A tryptophan on a loop, lying near isoleucines and a second tryptophan, marks this site on a cupin domain-containing protein from Streptomyces. Several arginines lie nearby. The binder is a 77-residue minibinder.

Target: MSEQSAGQALKTVLHIEDAQVQEIGPGVVARRFQRTEHARSWLIEFAPGAEWPVVDHHPTEERYFVLDGEVIEGDERHGPGTYVVFAPGSSHRPRTETGARILGVTVRGR

Starting binder: DIYDLVDRELFEEILDIAEEAARRSEFRDYYLDLIRRIRRAYERVGFDDVMEFFPAILFASDLLEDALEEALRRRRQ

Modelled complex:
Amino acid sequence: MSEQSAGQALKTVLHIEDAQVQEIGPGVVARRFQRTEHARSWLIEFAPGAEWPVVDHHPTEERYFVLDGEVIEGDERHGPGTYVVFAPGSSHRPRTETGARILGVTVRGR
Amino acid sequence: DIYDLVDRELFEEILDIAEEAARRSEFRDYYLDLIRRIRRAYERVGFDDVMEFFPAILFASDLLEDALEEALRRRRQ
């Protein structure tokens, strides 16, 4: 646990209590870790019945892991343990009937 | 919640800053199109209705979130 003075730290340890909490829309809350220049990581919590407010577009790669509940992606249902990979140029509008928690990462671009 | 700070003037400034930044982005066509669609939505339905979805766009878009941070920086001057 030492802070290095010569540029970017080689290791950073964060706890979810350190994440910024942001309301995205009704029943949709994001908890976001501090970004690096390469990526940003987040935990999104959906209340039962919640839906992302608009179609979400991914100019870069995004991935998520379903921790709890069920995420509905069009005709697909993703329960706990599901790992989803979105290629650059993809889009979706996730929703849930049960509620859900998903942990994810978005690659950053310029 | 930083998104709660977005009033009409800040919203407009975010889009202006983002549009300028988008021209230098490797994703410029994507971001310029996105910004055009947001401006058209704003013209059609007004600020209050746009703010029902704008937080989701800010969260999902590094370029627009960077623009928000820059706009807030300018306001503190």
């Amino acid at each position: 646990m030492s802070e290095q003075s010569a540029g970017q730290a080689l290791k950073t340890v964060l706890h979810i209590e350190d994440a910024q909490v942001q309301e995205i829309g009704p029943g949709v809350v994001a908890r976001r870790f501090q970004r690096t220049e390469h990526a940003r990581s987040w935990l999104i919590e959906f209340a039962p019945g919640a839906e992302w407010p608009v179609v979400d577009h991914h100019p870069t790669e995004e991935r998520y892991f379903v921790l709890d509940g069920e995420v509905i992606e069009g005709d697909e249902r993703h329960g706990p343990g599901t790992y989803v990979v979105f290629a650059p140029g993809s889009s979706h509008r996730p929703r849930t009937e049960t509620g859900a928690r998903i942990l994810g990462v978005t690659v950053r671009g310029r | 919640d930083i998104y709660d700070l977005v009033d009409r003037e800040l919203f407009e400034e975010i889009l202006d800053i983002a549009e300028e930044a988008a021209r230098r982005s490797e994703f410029r066509d994507y971001y310029l199109d996105l910004i055009r669609r947001i401006r058209r939505a704003y013209e059609r339905v007004g600020f209050d209705d746009v703010m029902e979805f704008f937080p989701a766009i800010l969260f999902a878009s590094d370029l627009l979130e960077d623009a928000l941070e820059e706009a807030l920086r300018r306001r503190r001057q």

All structures and binding outcomes here are computed, and none has been tested experimentally. Each round applies swaps to the running best and is compared with it. Swaps carry forward only where stated.

## Round 1

Are Y3L and E69Y deleterious to binding?

Result: Yes, they are predicted to be. Binder Leu3 still touches target Gln22 but lacks the tyrosine's hydrogen bond. In helix 4, binder Tyr69 gives up a salt bridge with target Arg35 and only grazes Gln20. Either loss could contribute.

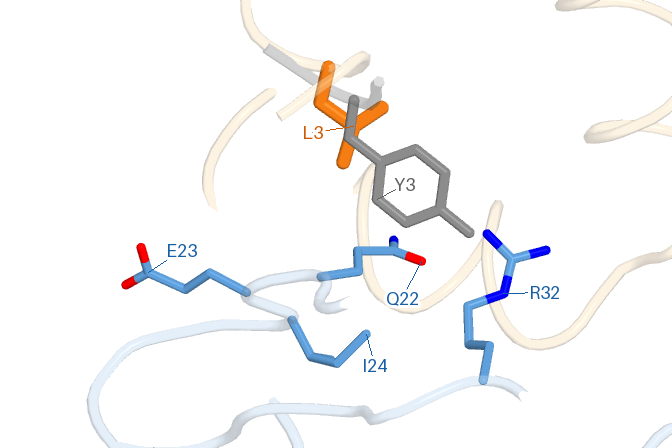
Y3L near target Gln22, Glu23, Ile24 and Arg32, with the old side chain gray, the new one orange and target residues blue. Each close-up shows one of several predicted models, with close polar atoms joined by dashes; the description keeps to bonds found in a majority of the models.

## Round 2

Are I2M and A60S worth making?

Result: Probably, yes; a gain in binding is predicted. Binder Ser60, in helix 3, keeps the backbone hydrogen bond to target Arg40 and adds a bond to Asp56, a plausible benefit of its hydroxyl. Binder Met2, like isoleucine, only brushes target Gln22. Neither swap is isolated, and both join the running best.

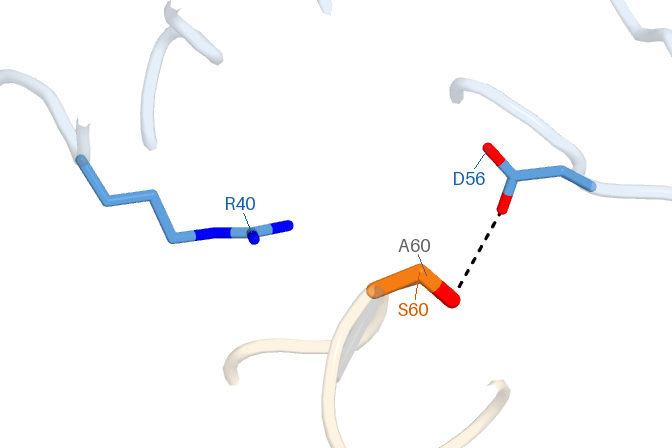
A60S beside target Arg40 and Asp56.

## Round 3

Could Y3F and F59W weaken the interaction?

Result: Yes, the prediction is weaker binding. Binder Phe3 lacks the hydroxyl to bond with target Gln22. In helix 3, Phe59 sits in a largely hydrophobic pocket of target Ile24, Ala30, Arg32, Trp42, Ile44 and Trp52. Tryptophan keeps most of these neighbors but trades Arg32 for Gln22. Binder Ser60 also loses its bond to target Asp56, perhaps because the larger ring shifts the helix.

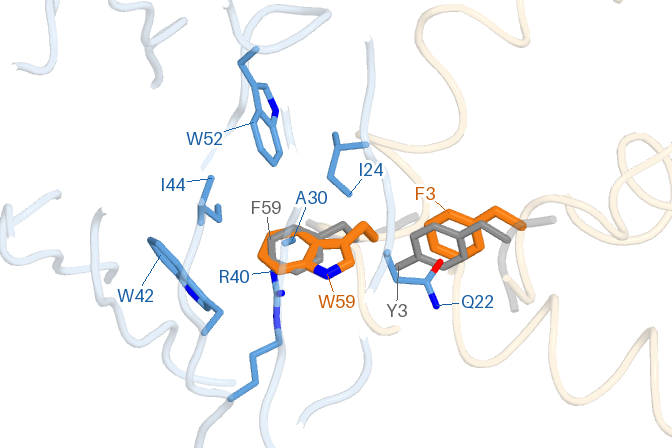
F59W and Y3F with target Gln22, Ile24, Trp42, Ile44 and Trp52.

## Round 4

What affinity change is expected for A56F with L58P?

Result: A large predicted decrease, with no reliable bound arrangement. Binder Ala56 rests against target Trp52 and Pro53, where phenylalanine may not fit. Binder Leu58 has no lasting target contact, but proline could distort helix 3.

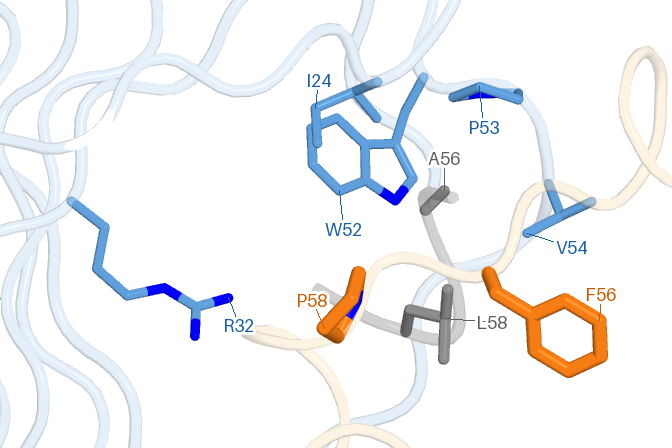
A56F and L58P, overlaid on the earlier design's pose, near target Ile24, Trp52 and Pro53.

## Round 5

Do P55V and F59L harm binding?

Result: Yes, severely, the prediction says. Binder Val55 retains proline's contact with target Ile24 and adds Gln22. Binder Leu59, however, loses target Ala30, Trp42, Ile44 and Trp52, suggesting that leucine underfills the pocket.

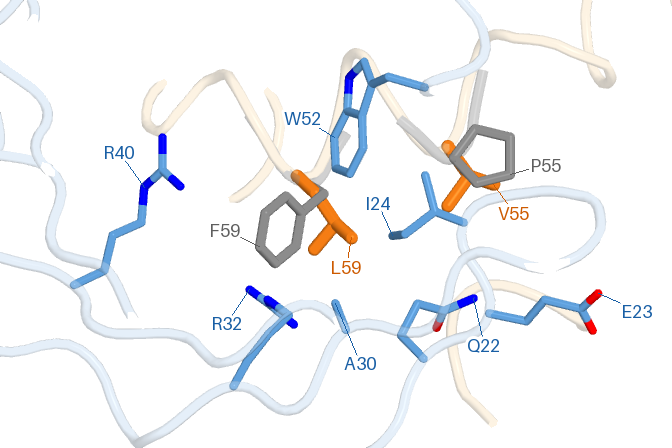
F59L and P55V with target Gln22, Ile24, Arg32 and Trp52.

## Round 6

Would S25A and A56V pay off?

Result: Probably not; binding is predicted to fall sharply. Binder Ala25 loses serine's loop hydrogen bond to the target Arg110 backbone. Binder Val56 keeps target Trp52 and Pro53 and gains Ile24, yet the hydrogen bonds of binder Asp1, Tyr3 and Ser60 to target Glu23, Gln22 and Asp56, respectively, disappear. The added bulk may displace the binder.

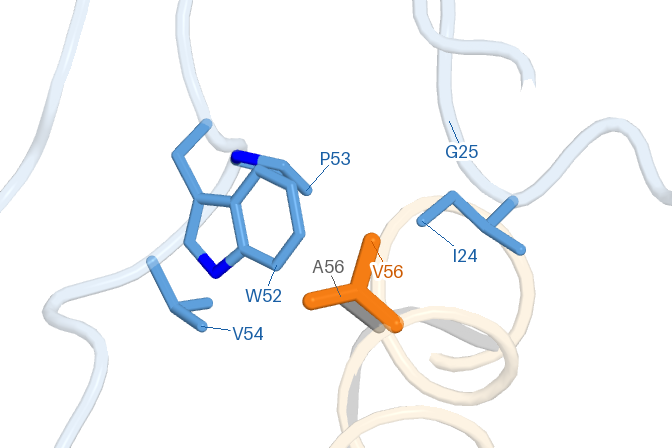
A56V beside target Ile24, Trp52 and Pro53.

## Round 7

Could L58D and F59I loosen the complex?

Result: Yes, they are predicted to weaken it greatly, and the binder cannot be placed with confidence. Isoleucine may fill the pocket less well than binder Phe59, while aspartate at binder position 58 introduces charge and favors helices less than leucine does.

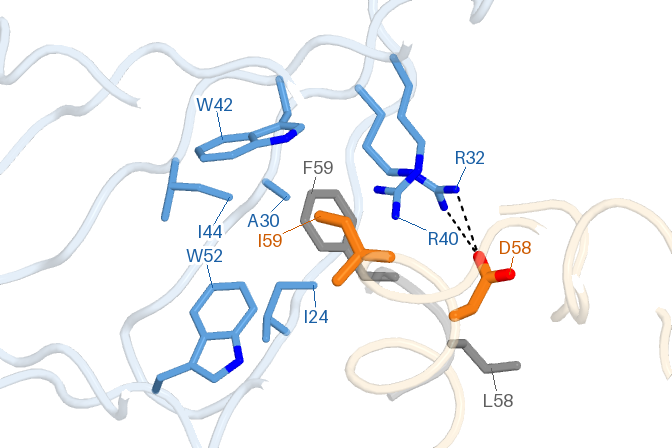
F59I and L58D near target Ile24, Trp42, Ile44 and Trp52.

## Round 8

How should affinity change with Y3E and A56D?

Result: A steep decrease is expected, and the docking is uncertain. Binder Asp56 would put a carboxylate against nonpolar target Trp52 and Pro53, probably at a cost in lost hydration. Binder Glu3 also removes the ring beside target Gln22.

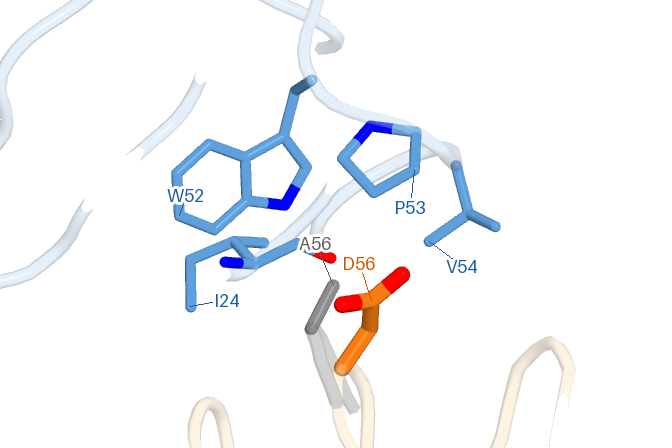
A56D near target Ile24, Trp52, Pro53 and Val54.

## Round 9

Are D62K and E69F deleterious?

Result: Yes, strongly so in the prediction, which finds no dependable binding position. Binder Asp62, in helix 4, forms salt bridges with target Arg35, Arg40 and Arg108, which would likely repel lysine. Binder Phe69 removes another acidic partner of target Arg35.

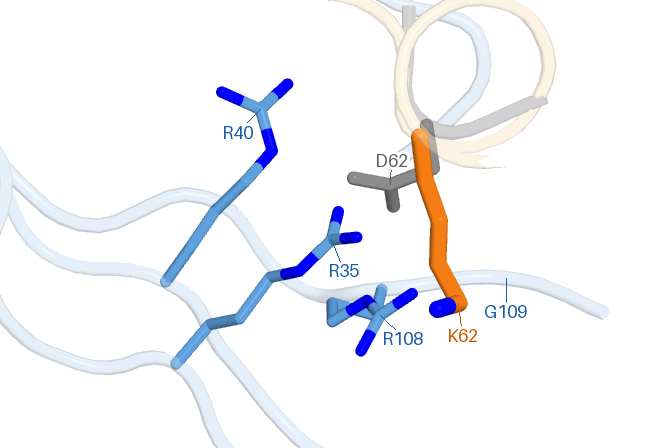
D62K, overlaid on the earlier design's pose, among target Arg35, Arg40 and Arg108.

## Round 10

Is it worth trying D1N and G46T?

Result: Not for binding; essentially no change is expected. Binder Asn1 stays against target Gln22 but drops aspartate's bond to the Glu23 backbone. Binder loop position 46 makes no stable contact either way. The bond from binder Tyr3 to target Gln22 also goes, so it appears dispensable.

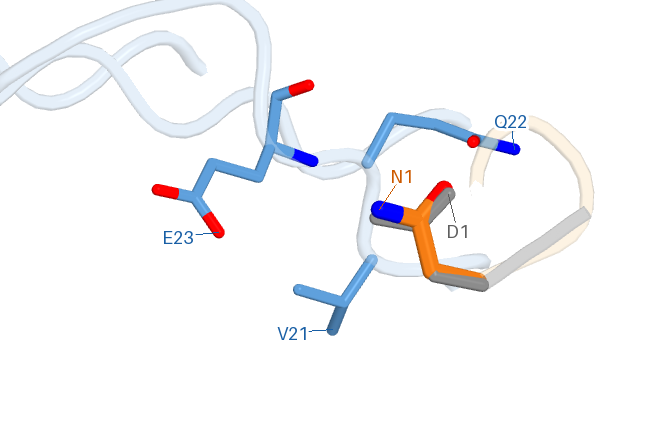
D1N beside target Val21, Gln22 and Glu23.

## Round 11

Could Y3I and F27I weaken binding?

Result: Yes, a large loss is predicted. Binder Ile3 has no sustained contact with the target. Binder Phe27, in a loop, spans target Pro59, Thr60 and Gly109, whereas isoleucine reaches only Pro59. Neighboring binder Glu26 loses its bond to the target Arg110 backbone. A broad ring may help hold this loop in place.

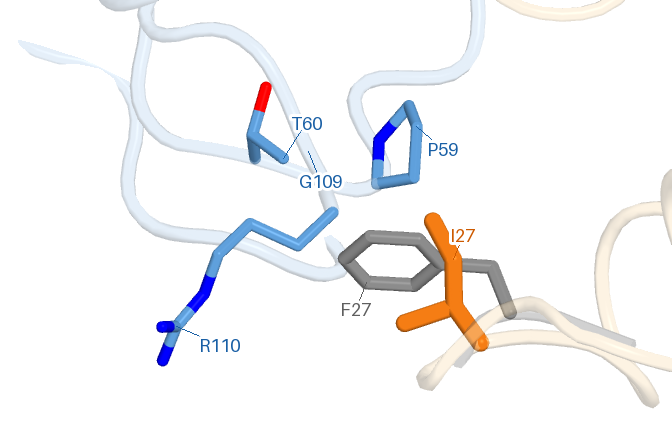
F27I with target Pro59, Thr60, Gly109 and Arg110.

## Round 12

What is the expected affinity change for Y3L with F59Y?

Result: A large computed decrease. Binder Leu3 loses hold of target Gln22. Binder Tyr59 keeps target Ile24 and Arg32 but loses Ala30, Trp42, Ile44 and Trp52. The hydrophobic pocket may have no place for a hydroxyl.

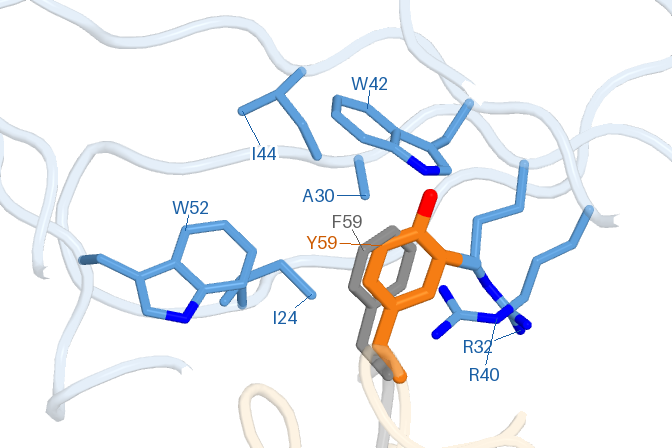
F59Y near target Ile24, Arg32, Trp42, Ile44 and Trp52.

## Round 13

Do Y3N and D62W hurt binding?

Result: Yes, the predicted damage is large. Binder Asn3 hydrogen-bonds to target Gln22 and the Glu23 backbone. Binder Trp62 lies against target Arg35, Ala39, Arg40 and Arg108 but forms no salt bridges. As with lysine here, losing the negative charge is a likely cause.

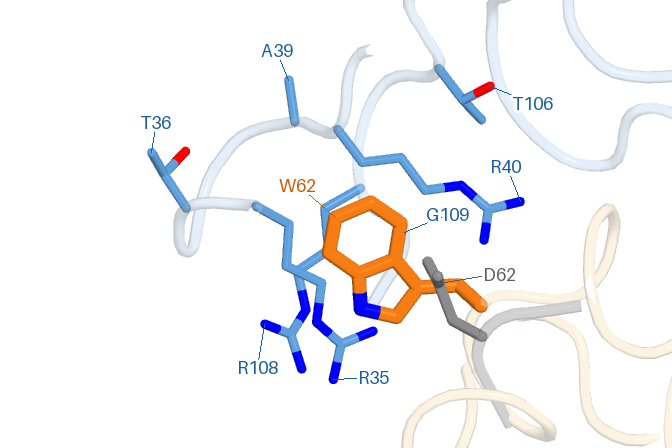
D62W among target Arg35, Ala39, Arg40 and Arg108.

## Round 14

Are D1N and E52K worthwhile?

Result: Probably, yes; binding is predicted to improve. Binder Asn1 loses the backbone bond to target Glu23 but now lies against both Gln22 and Glu23. Binder Lys52, in helix 3, only skims target Ile24 and Pro53, as glutamate does. The contacts do not explain the gain. Round 10 hints that E52K matters, though G46T may have masked a benefit of D1N there. D1N and E52K both join the running best.

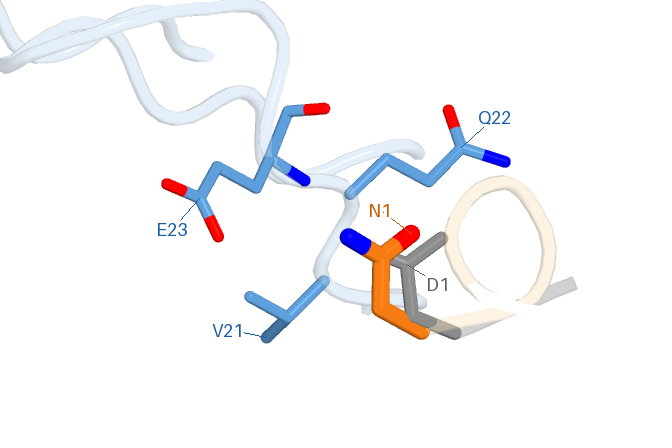
D1N next to target Val21, Gln22 and Glu23.

## Round 15

Could D4A and L72E weaken the interaction?

Result: Unlikely; they are predicted to strengthen it. Binder Ala4 removes a negative charge close to target Glu23. Neither it nor Glu72, in helix 4, makes lasting target contact. The binder's N-terminus rearranges: Asn1 and Tyr3 form backbone hydrogen bonds with target Val21, and Met2 leans on that residue, while some contacts with Gln22 vanish. Relieved repulsion may permit this strand-like pairing, though the swaps are not separated. Both join the running best.

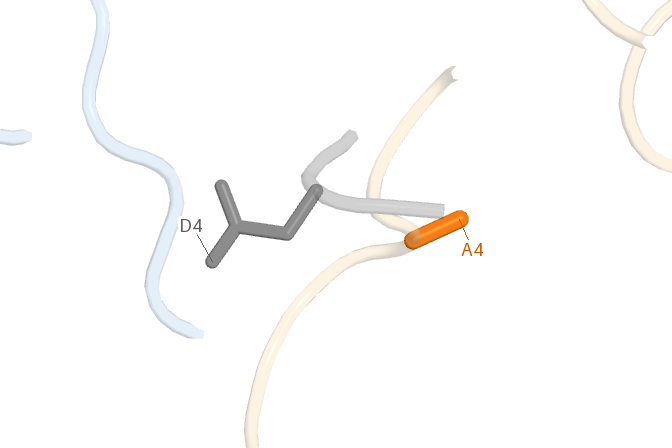
D4A, with the old binder overlaid on the new pose and no target residue close enough to draw.

## Round 16

What affinity change is expected from F53S and P55R?

Result: A predicted decrease. In helix 3, binder Ser53 only grazes target Val54, which phenylalanine rests against. Binder Arg55 keeps target Ile24 but loses proline's backbone bond to Gln22. The N-terminal pairing with target Val21 also disappears, suggesting a disturbance beyond the swapped positions.

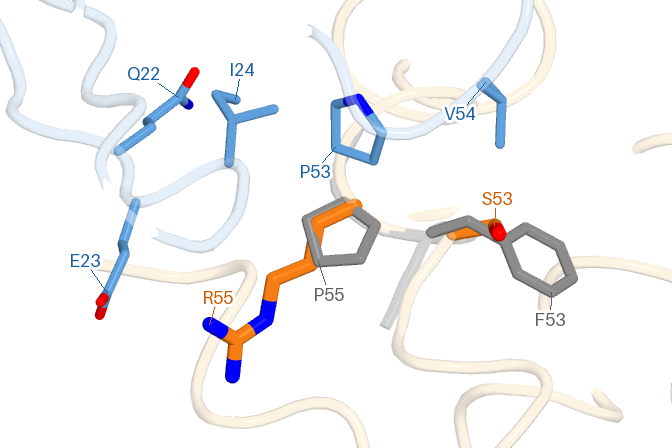
P55R and F53S with target Gln22, Ile24, Pro53 and Val54.

## Round 17

Are E65R and D66L deleterious?

Result: Yes, a severe loss is predicted, with no trustworthy bound structure. In helix 4, binder Glu65 pairs with target Arg32 and Arg35, and binder Asp66 with target Arg35 and Arg108. Reversing one charge and removing the other probably spoils this match.

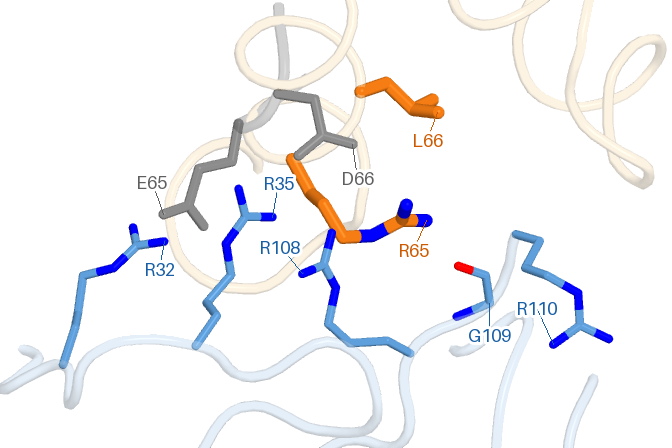
E65R and D66L, overlaid on the earlier design's pose, near target Arg32, Arg35 and Arg108.

## What this target wants

The overall best comes from round 15 and carries D1N, I2M, D4A, E52K, A60S and L72E. It is predicted to bind far better than the start, with a confidently modelled interface.

Final binder: NMYALVDRELFEEILDIAEEAARRSEFRDYYLDLIRRIRRAYERVGFDDVMKFFPAILFSSDLLEDALEEAERRRRQ

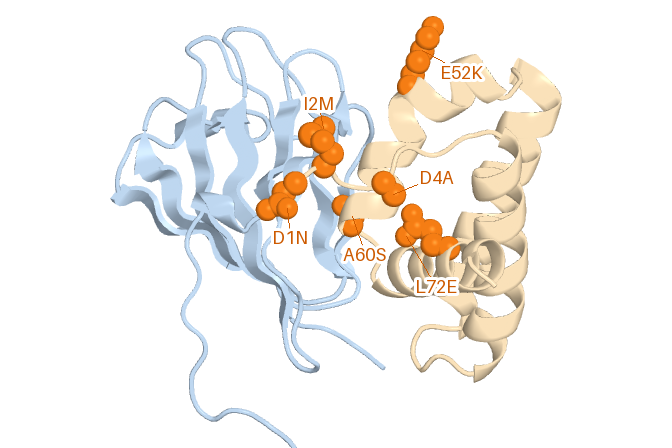
The final complex, with the target pale blue, the binder pale orange and side chains differing from the start as orange spheres.

Because swaps come in pairs, each position's role is an inference. The predictions favor phenylalanine at binder position 59, in the pocket lined by target Ile24, Trp42, Ile44 and Trp52. Variants with aliphatic, larger or hydroxyl-bearing replacements all fare worse. Close by, they favor small, nonpolar binder Ala56 against target Trp52 and Pro53, with binder Phe53, Pro55 and Leu58 retained and Ser60 bonding to target Asp56.

They also favor acids at binder positions 62, 65, 66 and 69, facing target Arg32, Arg35, Arg40 and Arg108. At the edges, they favor binder Ser25 bonding to target Arg110, binder Phe27 over target Pro59, and an N-terminus that keeps Tyr3 and pairs with target Val21.

The predictions argue against bulk or charge at binder position 56, proline at 58, positive or hydrophobic replacements for the helix 4 acids, and possibly negative charge near target Glu23.